# Tuning a nanobody against a plant phosphatidylethanolamine-binding protein

The starting design is a 120-residue nanobody that sits with its CDR2 and CDR3 loops against a phosphatidylethanolamine-binding protein from a flowering plant. All structures and outcomes here are computed, not measured.

Target: MSPPLEWYNLPQGTKSLSLVVQDIDAPDPNGPIVPWVIWVVTNIPPTLKGLPEGFSGKGEELGGDDAHLKEGNNDEKVPGWRGPKMPSHGHRFEFRLFALDDELNLGNKVTKDKLLEAVEGHVLGEAVLIAMS

Starting design: QVQLQESGGGLVQAGGSLRLSCAASGSILSIHKSGWYRQAPGKQRELVAAIFSSGITNYANSVKGRFTISRDNAANTVYLQMNSLKPEDTAVYYCNVDTGDMFYPGDDYWGQGTQVTVSS

This is the structural model for those sequences.
């Protein structure tokens, strides 16, 4: 189940937001190797002030201007939030939020790497939040 | 508390170059965004360039391809390389840092400004 998230202080001119969530202590906080992508969300409307708990898998229920929001592929190669299956203690989850001057046309299965390539030149704001698992 | 010291302004002929520097001290580990703004007489202050802690940059359209923002983390200094200067670039240039972002409130800090004058 995806956690709740709130944001504020959007830069003027923000047309969309994008979110990447990673376990930066994967596989183990005593020996991290490569961040593990948990969640990719694109084209978040700037009128939203956050995402509610359990939002993952419900983005397609949005209507109107909010219908452009998409959930990309995590490192299990499926859409949406995938938390750790075998939780260990003390993993840091990094929530990275981009405020963008345009919507991105990346389709349904966008990965973190494709998103990071696409935001170049469009970023009005960037924020990072670290949470413990 | 963050303190900023700008340098590098001055008078230059059109087509010339200048490099501005902004040295930061104090609570510098809390800086998430650094940038340069400018204000010409009778105009509002406008963003020229920004650099985020991630290294991502943003530029005003009027300076793209001519100006480059960069950061030296070891010296805690942000630079603005200004090439192909035009008379319309004449302004007071201000260094700005922000210790807040979209998740956390923070404070805005400004330098005192450095004059750039581009003669025709």
């Amino acid at each position: 189940m995806s956690p709740p998230l709130e944001w504020y202080n959007l830069p003027q001119g923000t047309k969309s937001l994008s979110l990447v969530v990673q376990d930066i202590d994967a596989p183990d906080p005593n020996g991290p190797i490569v961040p593990w992508v948990i969640w990719v969300v694109t084209n978040i409307p700037p009128t939203l002030k956050g995402l509610p708990e359990g939002f993952s898998g419900k983005g397609e229920e949005l209507g109107g201007d909010d219908a452009h929001l998409k959930e990309g592929n995590n490192d299990e190669k499926v859409p949406g939030w995938r938390g750790p299956k075998m939780p260990s203690h003390g993993h840091r989850f990094e929530f990275r939020l981009f405020a963008l001057d345009d919507e991105l046309n990346l389709g349904n299965k966008v990965t973190k790497d494709k998103l990071l390539e696409a935001v170049e030149g469009h970023v009005l704001g960037e924020a990072v939040l670290i949470a413990m698992s | 508390q963050v303190q900023l010291q700008e340098s590098g302004g001055g008078l230059v002929q059109a087509g010339g170059s200048l490099r501005l520097s902004c040295a930061a001290s104090g609570s510098i580990l809390s800086i998430h965004k650094s940038g340069w703004y400018r204000q010409a007489p009778g105009k509002q202050r406008e963003l020229v360039a920004a650099i985020f802690s991630s290294g991502i940059t943003n530029y005003a359209n009027s300076v793209k391809g001519r100006f480059t923002i960069s950061r030296d983390n070891a010296a805690n200094t942000v630079y603005l390389q200004m090439n192909s200067l035009k008379p319309e670039d004449t302004a007071v240039y201000y260094c700005n840092v922000d210790t807040g972002d979209m998740f956390y409130p923070g404070d805005d800090y400004w330098g005192q400004g450095t004059q750039v004058t581009v003669s025709s």

Numbering runs sequentially along each chain and follows no antibody scheme. In CDR3, the binder's Met102 and Phe103 lie between the target's N-terminal loop and its strands carrying Leu97 and Ala127. In CDR2, Phe52 rests along target residues Val123 to Glu126, Ile56 touches the target's Phe98 and Val123, and Ser54 hydrogen-bonds to its Glu126.

Each mutant is compared with the parent sequence, meaning the best design so far. All changes are in the binder.

## 1. I31N, G100F and Y104R

Per the model, I31N, G100F and Y104R together probably impair recognition of the target. Arg104 trades tyrosine's packing against target Leu129 for a hydrogen bond to the neighboring Val128 backbone. Phe100 reaches target Asn9, while position 31 stays uninvolved. The binder's Ser53 gains hydrogen bonds, but Phe103 and Pro105 lose their contacts with target Tyr8, so the losses may outweigh the new polar contacts.

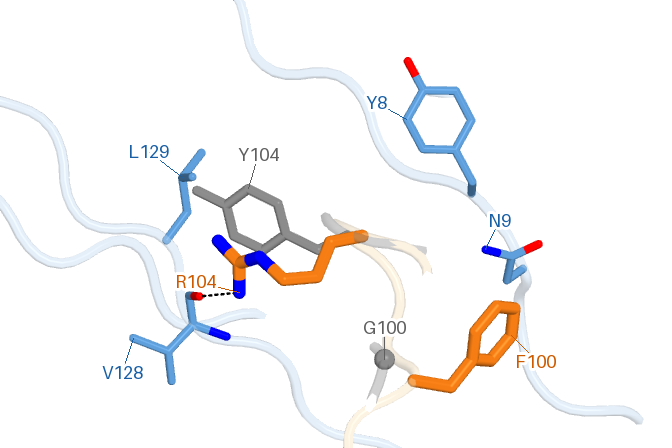
Y104R and G100F, with old side chains gray, new ones orange, and target Tyr8, Asn9, Val128 and Leu129 blue. Throughout, dashed lines are the polar contacts of just the one model drawn; the text counts only contacts that most of the models share.

## 2. S34M, D101N and M102F

In this model, S34M, D101N and M102F appear to leave the nanobody far worse at binding. The mutant cannot be placed reliably, so its contacts are unknown. The parent's flexible Met102 fits among target Leu10, Leu97 and Ala127, where a rigid ring may not.

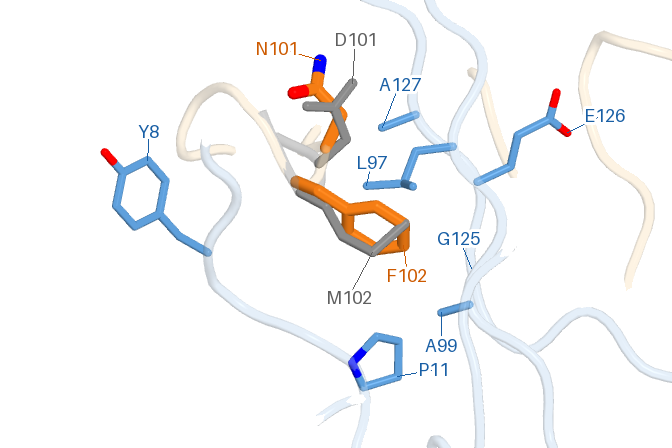
M102F and D101N near target Tyr8, Leu97 and Ala127.

## 3. F52W, I56F and F103Y

The F52W, I56F and F103Y form is predicted to grip the target far less tightly. Three packing residues grow at once, and no dependable pose emerges. Crowding is plausible, as is a cost for burying a hydroxyl near target Phe95 and Leu97.

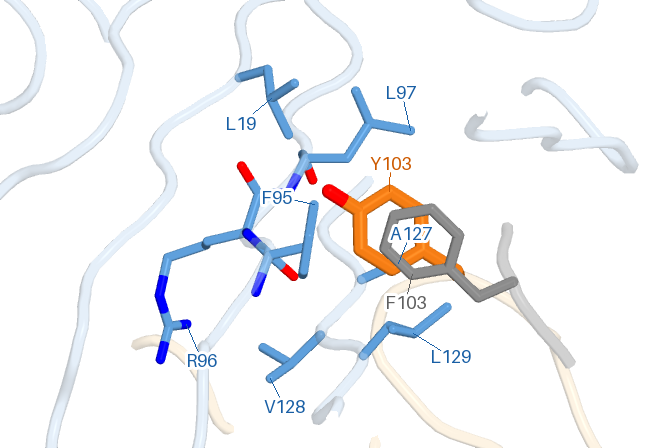
F103Y laid onto the parent's pose, near target Phe95, Leu97 and Leu129.

## 4. M102F and D107Q

The M102F and D107Q mutant is expected to bind far worse. Its placement is uncertain. The binder's Asp107 has no stable contact to lose, which points toward the replacement of methionine without proving it responsible.

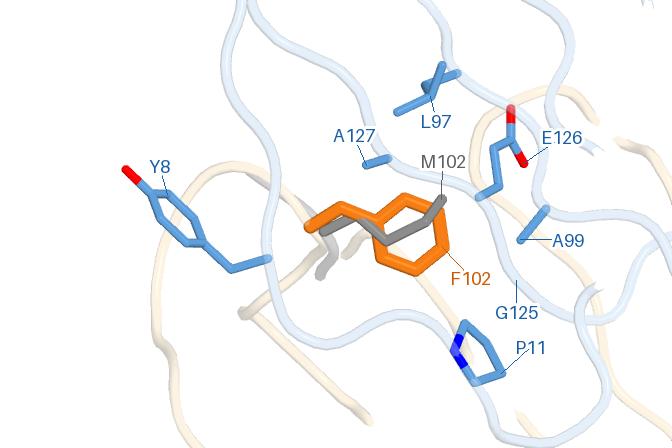
M102F among target Pro11, Leu97, Ala99 and Ala127.

## 5. S54Y and M102V

According to the prediction, the S54Y and M102V mutant binds far worse than the parent sequence. It finds no convincing pose. Short, branched valine may underfill methionine's space, while tyrosine may not reproduce serine's hydrogen bond to target Glu126.

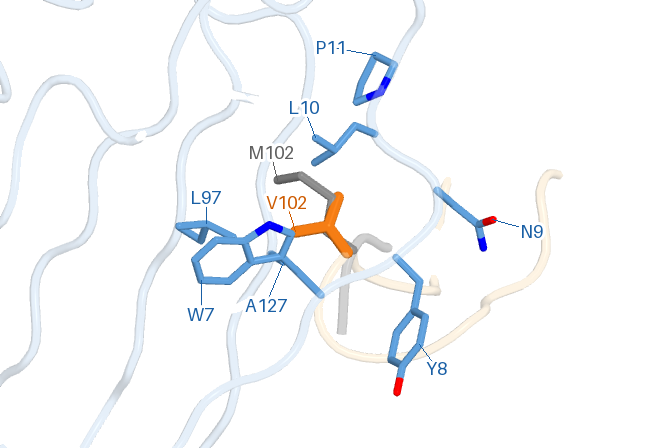
M102V beside target Tyr8, Leu10 and Leu97.

## 6. F52N and F103S

With F52N and F103S in place, the modelled binder falls far below the parent sequence. Its binding geometry is unresolved. Small polar side chains presumably cannot replace the rings that cover target Val123 and Leu124 on one side and Trp7 and Leu129 on the other.

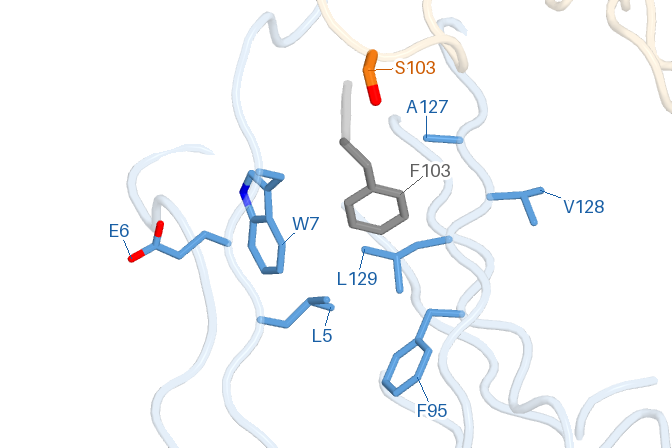
F103S laid onto the parent's pose, near target Leu5, Trp7 and Leu129.

## 7. S54L and F103H

Per the model, S54L and F103H probably impair recognition severely. No trustworthy pose results. Leucine's side chain cannot hydrogen-bond to target Glu126, and histidine may be too polar for the hydrophobic surroundings of binder position 103.

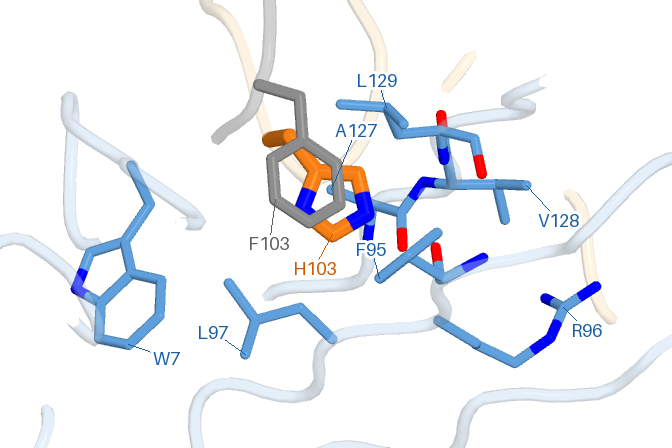
F103H laid onto the parent's pose, near target Trp7, Phe95 and Leu97.

## 8. S54R and F103W

In this model, S54R and F103W appear to leave the nanobody worse at binding. The new contacts cannot be read with confidence. Tryptophan keeps aromatic character but may be too bulky beside target Phe95 and Leu97, and arginine's effect cannot be separated from it.

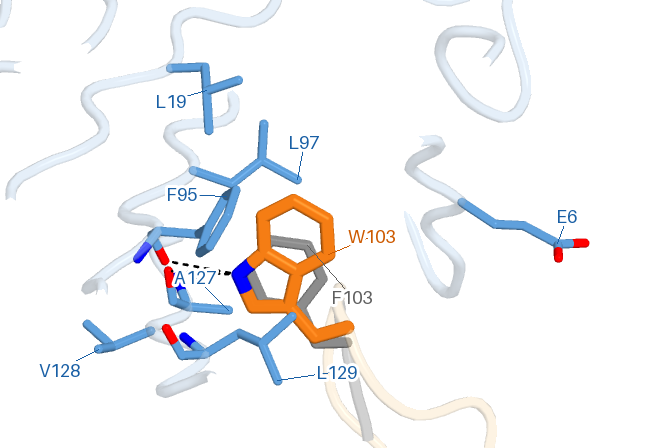
F103W among target Phe95, Leu97 and Leu129.

## 9. I56Y and G100F

The I56Y and G100F form is predicted to grip the target more tightly. Tyr56 keeps isoleucine's contacts with target Phe98 and Val123, extends to Val119 and Glu120, and hydrogen-bonds to the backbone of the target's helical Leu116. Phe100 only grazes target Asn9, so the longer, hydroxyl-tipped tyrosine seems the likelier contributor.

CDR3 also adjusts. Asp101 gains a backbone hydrogen bond to target Asn9, while some contacts with target Tyr8 and Pro11 disappear. Both changes enter the parent sequence.

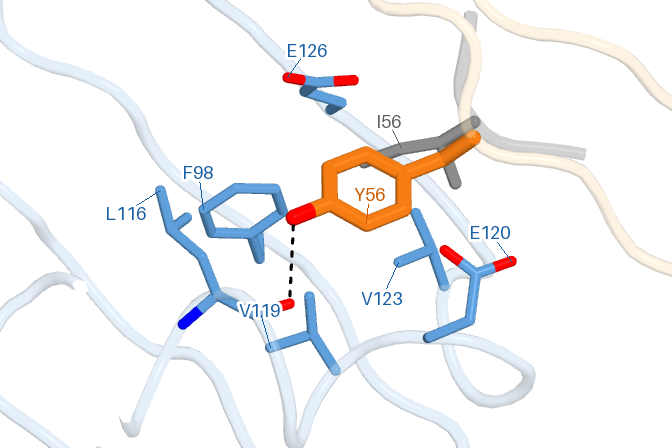
I56Y beside target Phe98, Leu116, Val119, Glu120 and Val123.

## 10. K33T, D101E and M102F

The K33T, D101E and M102F mutant is expected to bind far worse. It has no reliable placement. The parent's Lys33 only brushes target Leu124, so suspicion falls on the ring at 102 and on lengthening Asp101, which lies against target Ala127.

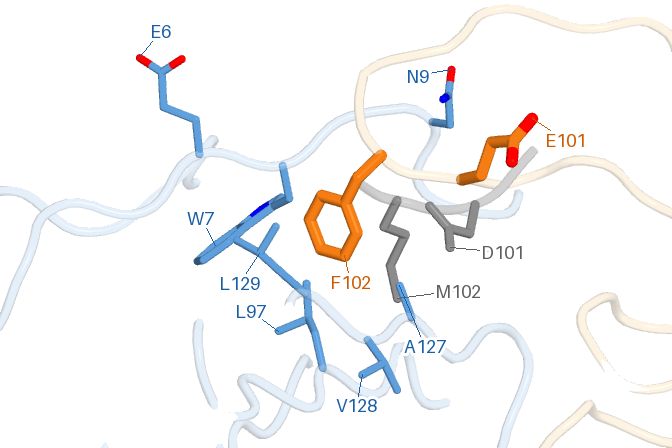
M102F and D101E laid onto the parent's pose, near target Asn9, Leu97 and Ala127.

## 11. I31N, S54R and D108T

According to the prediction, the I31N, S54R and D108T mutant binds better than the parent sequence. Where serine only hydrogen-bonds to target Glu126, Arg54 reaches target Glu94 to form a salt bridge. It also lies against the target's Arg96 and Glu126, with a backbone hydrogen bond to the latter. These acidic neighbors may offset repulsion from Arg96.

The binder's Asn31 and Thr108 make no lasting contacts, so arginine probably drives the gain, which in turn casts suspicion on F103W in mutant 8. All three changes are carried forward.

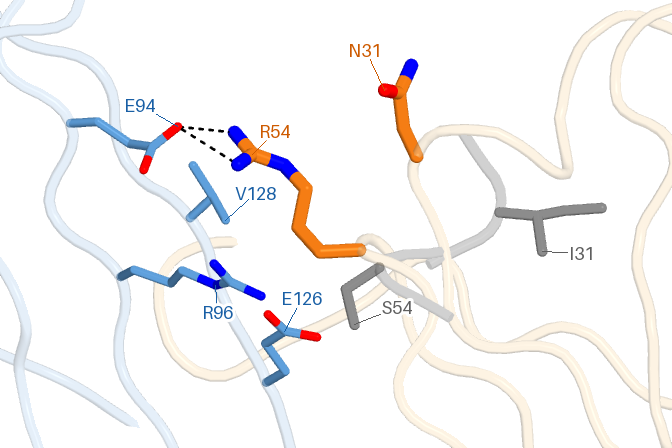
S54R and I31N, with target Glu94, Arg96 and Glu126.

## 12. S53N and D101L

With S53N and D101L in place, the binder is predicted to underperform the parent sequence by a wide margin. Its pose is undetermined. In the parent, Ser53 skims target Glu126, and Asp101 links target Asn9 and Ala127. Either replacement might disturb its loop's fit.

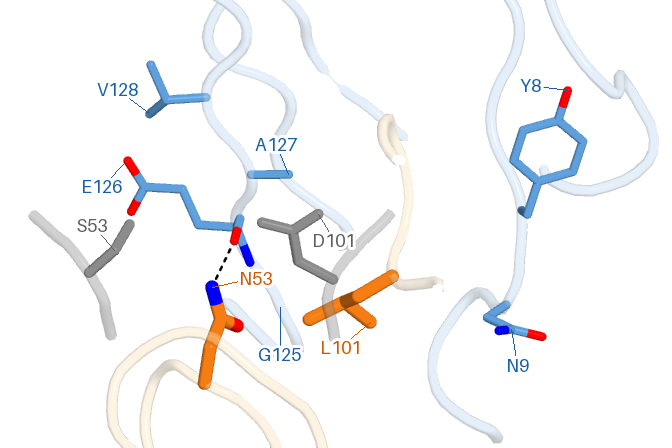
D101L and S53N near target Asn9, Glu126 and Ala127.

## 13. G55K and Y56H

Per the model, G55K and Y56H probably weaken recognition greatly. His56 hydrogen-bonds to target Glu120 but loses tyrosine's hydrophobic packing and its bond to target Leu116, apparently a poor exchange. Lys55 finds no stable partner, and replacing glycine may also strain CDR2.

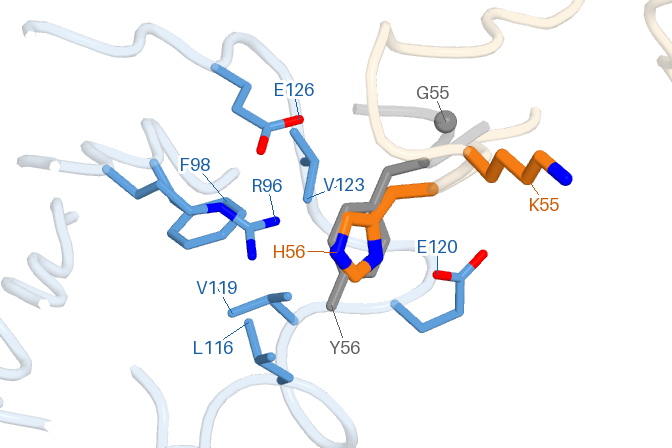
Y56H and G55K near target Phe98, Leu116 and Glu120.

## 14. Y56I, D98N and M102F

In this model, Y56I, D98N and M102F appear to leave the nanobody far worse at binding. No clear pose emerges. The binder's Asp98 has no regular target contact, so the likelier costs are giving up tyrosine's reach and again replacing Met102.

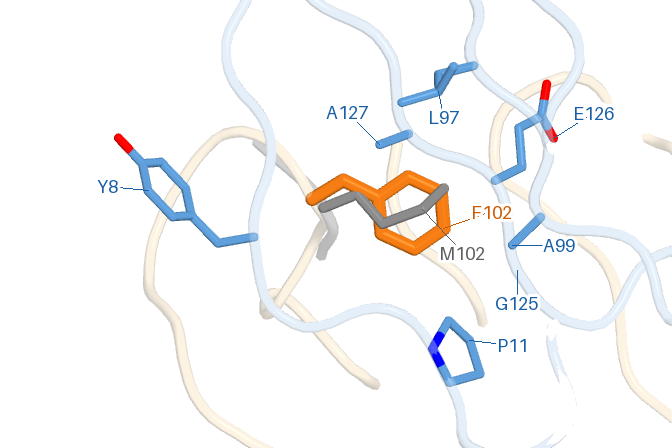
M102F beside target Tyr8, Leu97 and Ala99.

## 15. R54Y and D101V

The R54Y and D101V form is predicted to grip the target far less tightly. Its contacts are uncertain, but tyrosine cannot keep the salt bridge to target Glu94, and branched valine may distort the backbone that meets target Asn9.

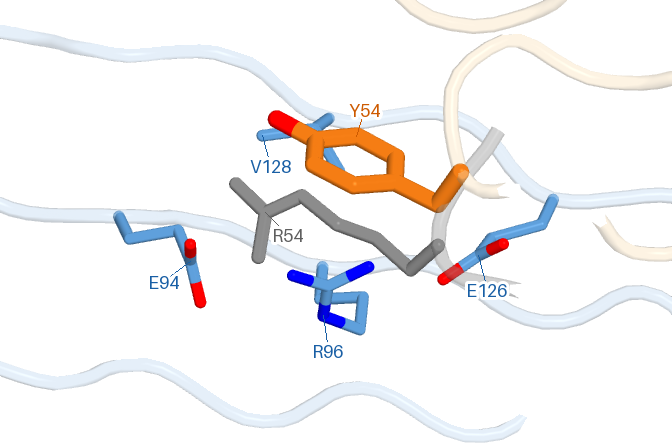
R54Y near target Glu94, Arg96 and Glu126.

## 16. G55N, Y56L and F103D

The G55N, Y56L and F103D mutant is expected to bind far worse. It cannot be positioned with confidence. Leucine lacks tyrosine's hydroxyl, and aspartate would bring a charge among the target's hydrophobic Leu5, Trp7 and Leu129, probably at considerable cost.

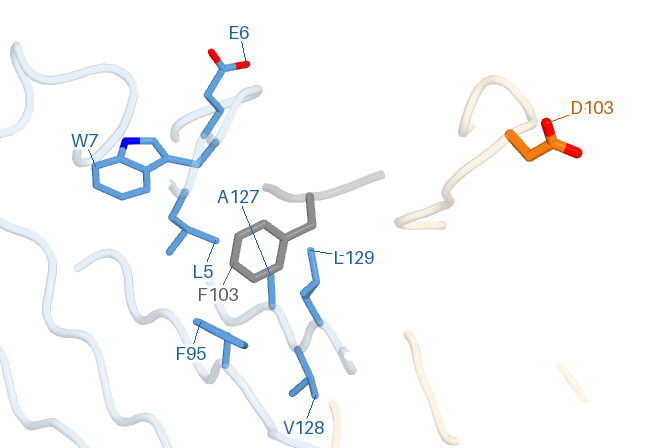
F103D laid onto the parent's pose, near target Leu5, Trp7 and Leu129.

## What the predictions favor

The best design is mutant 11, carrying I31N, S54R, I56Y, G100F and D108T. It is predicted to bind far better than the starting design, with moderate confidence in its modelled interface.

Final design: QVQLQESGGGLVQAGGSLRLSCAASGSILSNHKSGWYRQAPGKQRELVAAIFSRGYTNYANSVKGRFTISRDNAANTVYLQMNSLKPEDTAVYYCNVDTFDMFYPGDTYWGQGTQVTVSS

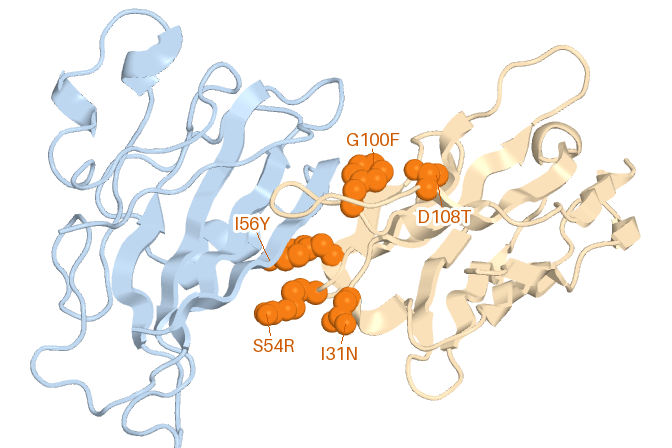
The final complex, with the target pale blue, the binder pale orange and the side chains that differ from the start as orange spheres.

In CDR3, the predictions favor flexible, hydrophobic Met102 and nonpolar, aromatic Phe103 between the target's N-terminal loop and strands, with Asp101 alongside. Every mutant that replaces one of these three fares worse, although always with other changes present.

In CDR2, they favor keeping Phe52 against target Val123 and Leu124, with a long, positive side chain at 54 to reach target Glu94. At 56 they favor tyrosine, which both packs and hydrogen-bonds to the target's helix. The changes at binder positions 31, 100 and 108 have no separately demonstrated benefit.

The predictions argue against a ring or short branch at binder position 102, a larger, polar or charged residue at 103, and trading hydrophobic packing for a hydrogen bond at 56 or 104.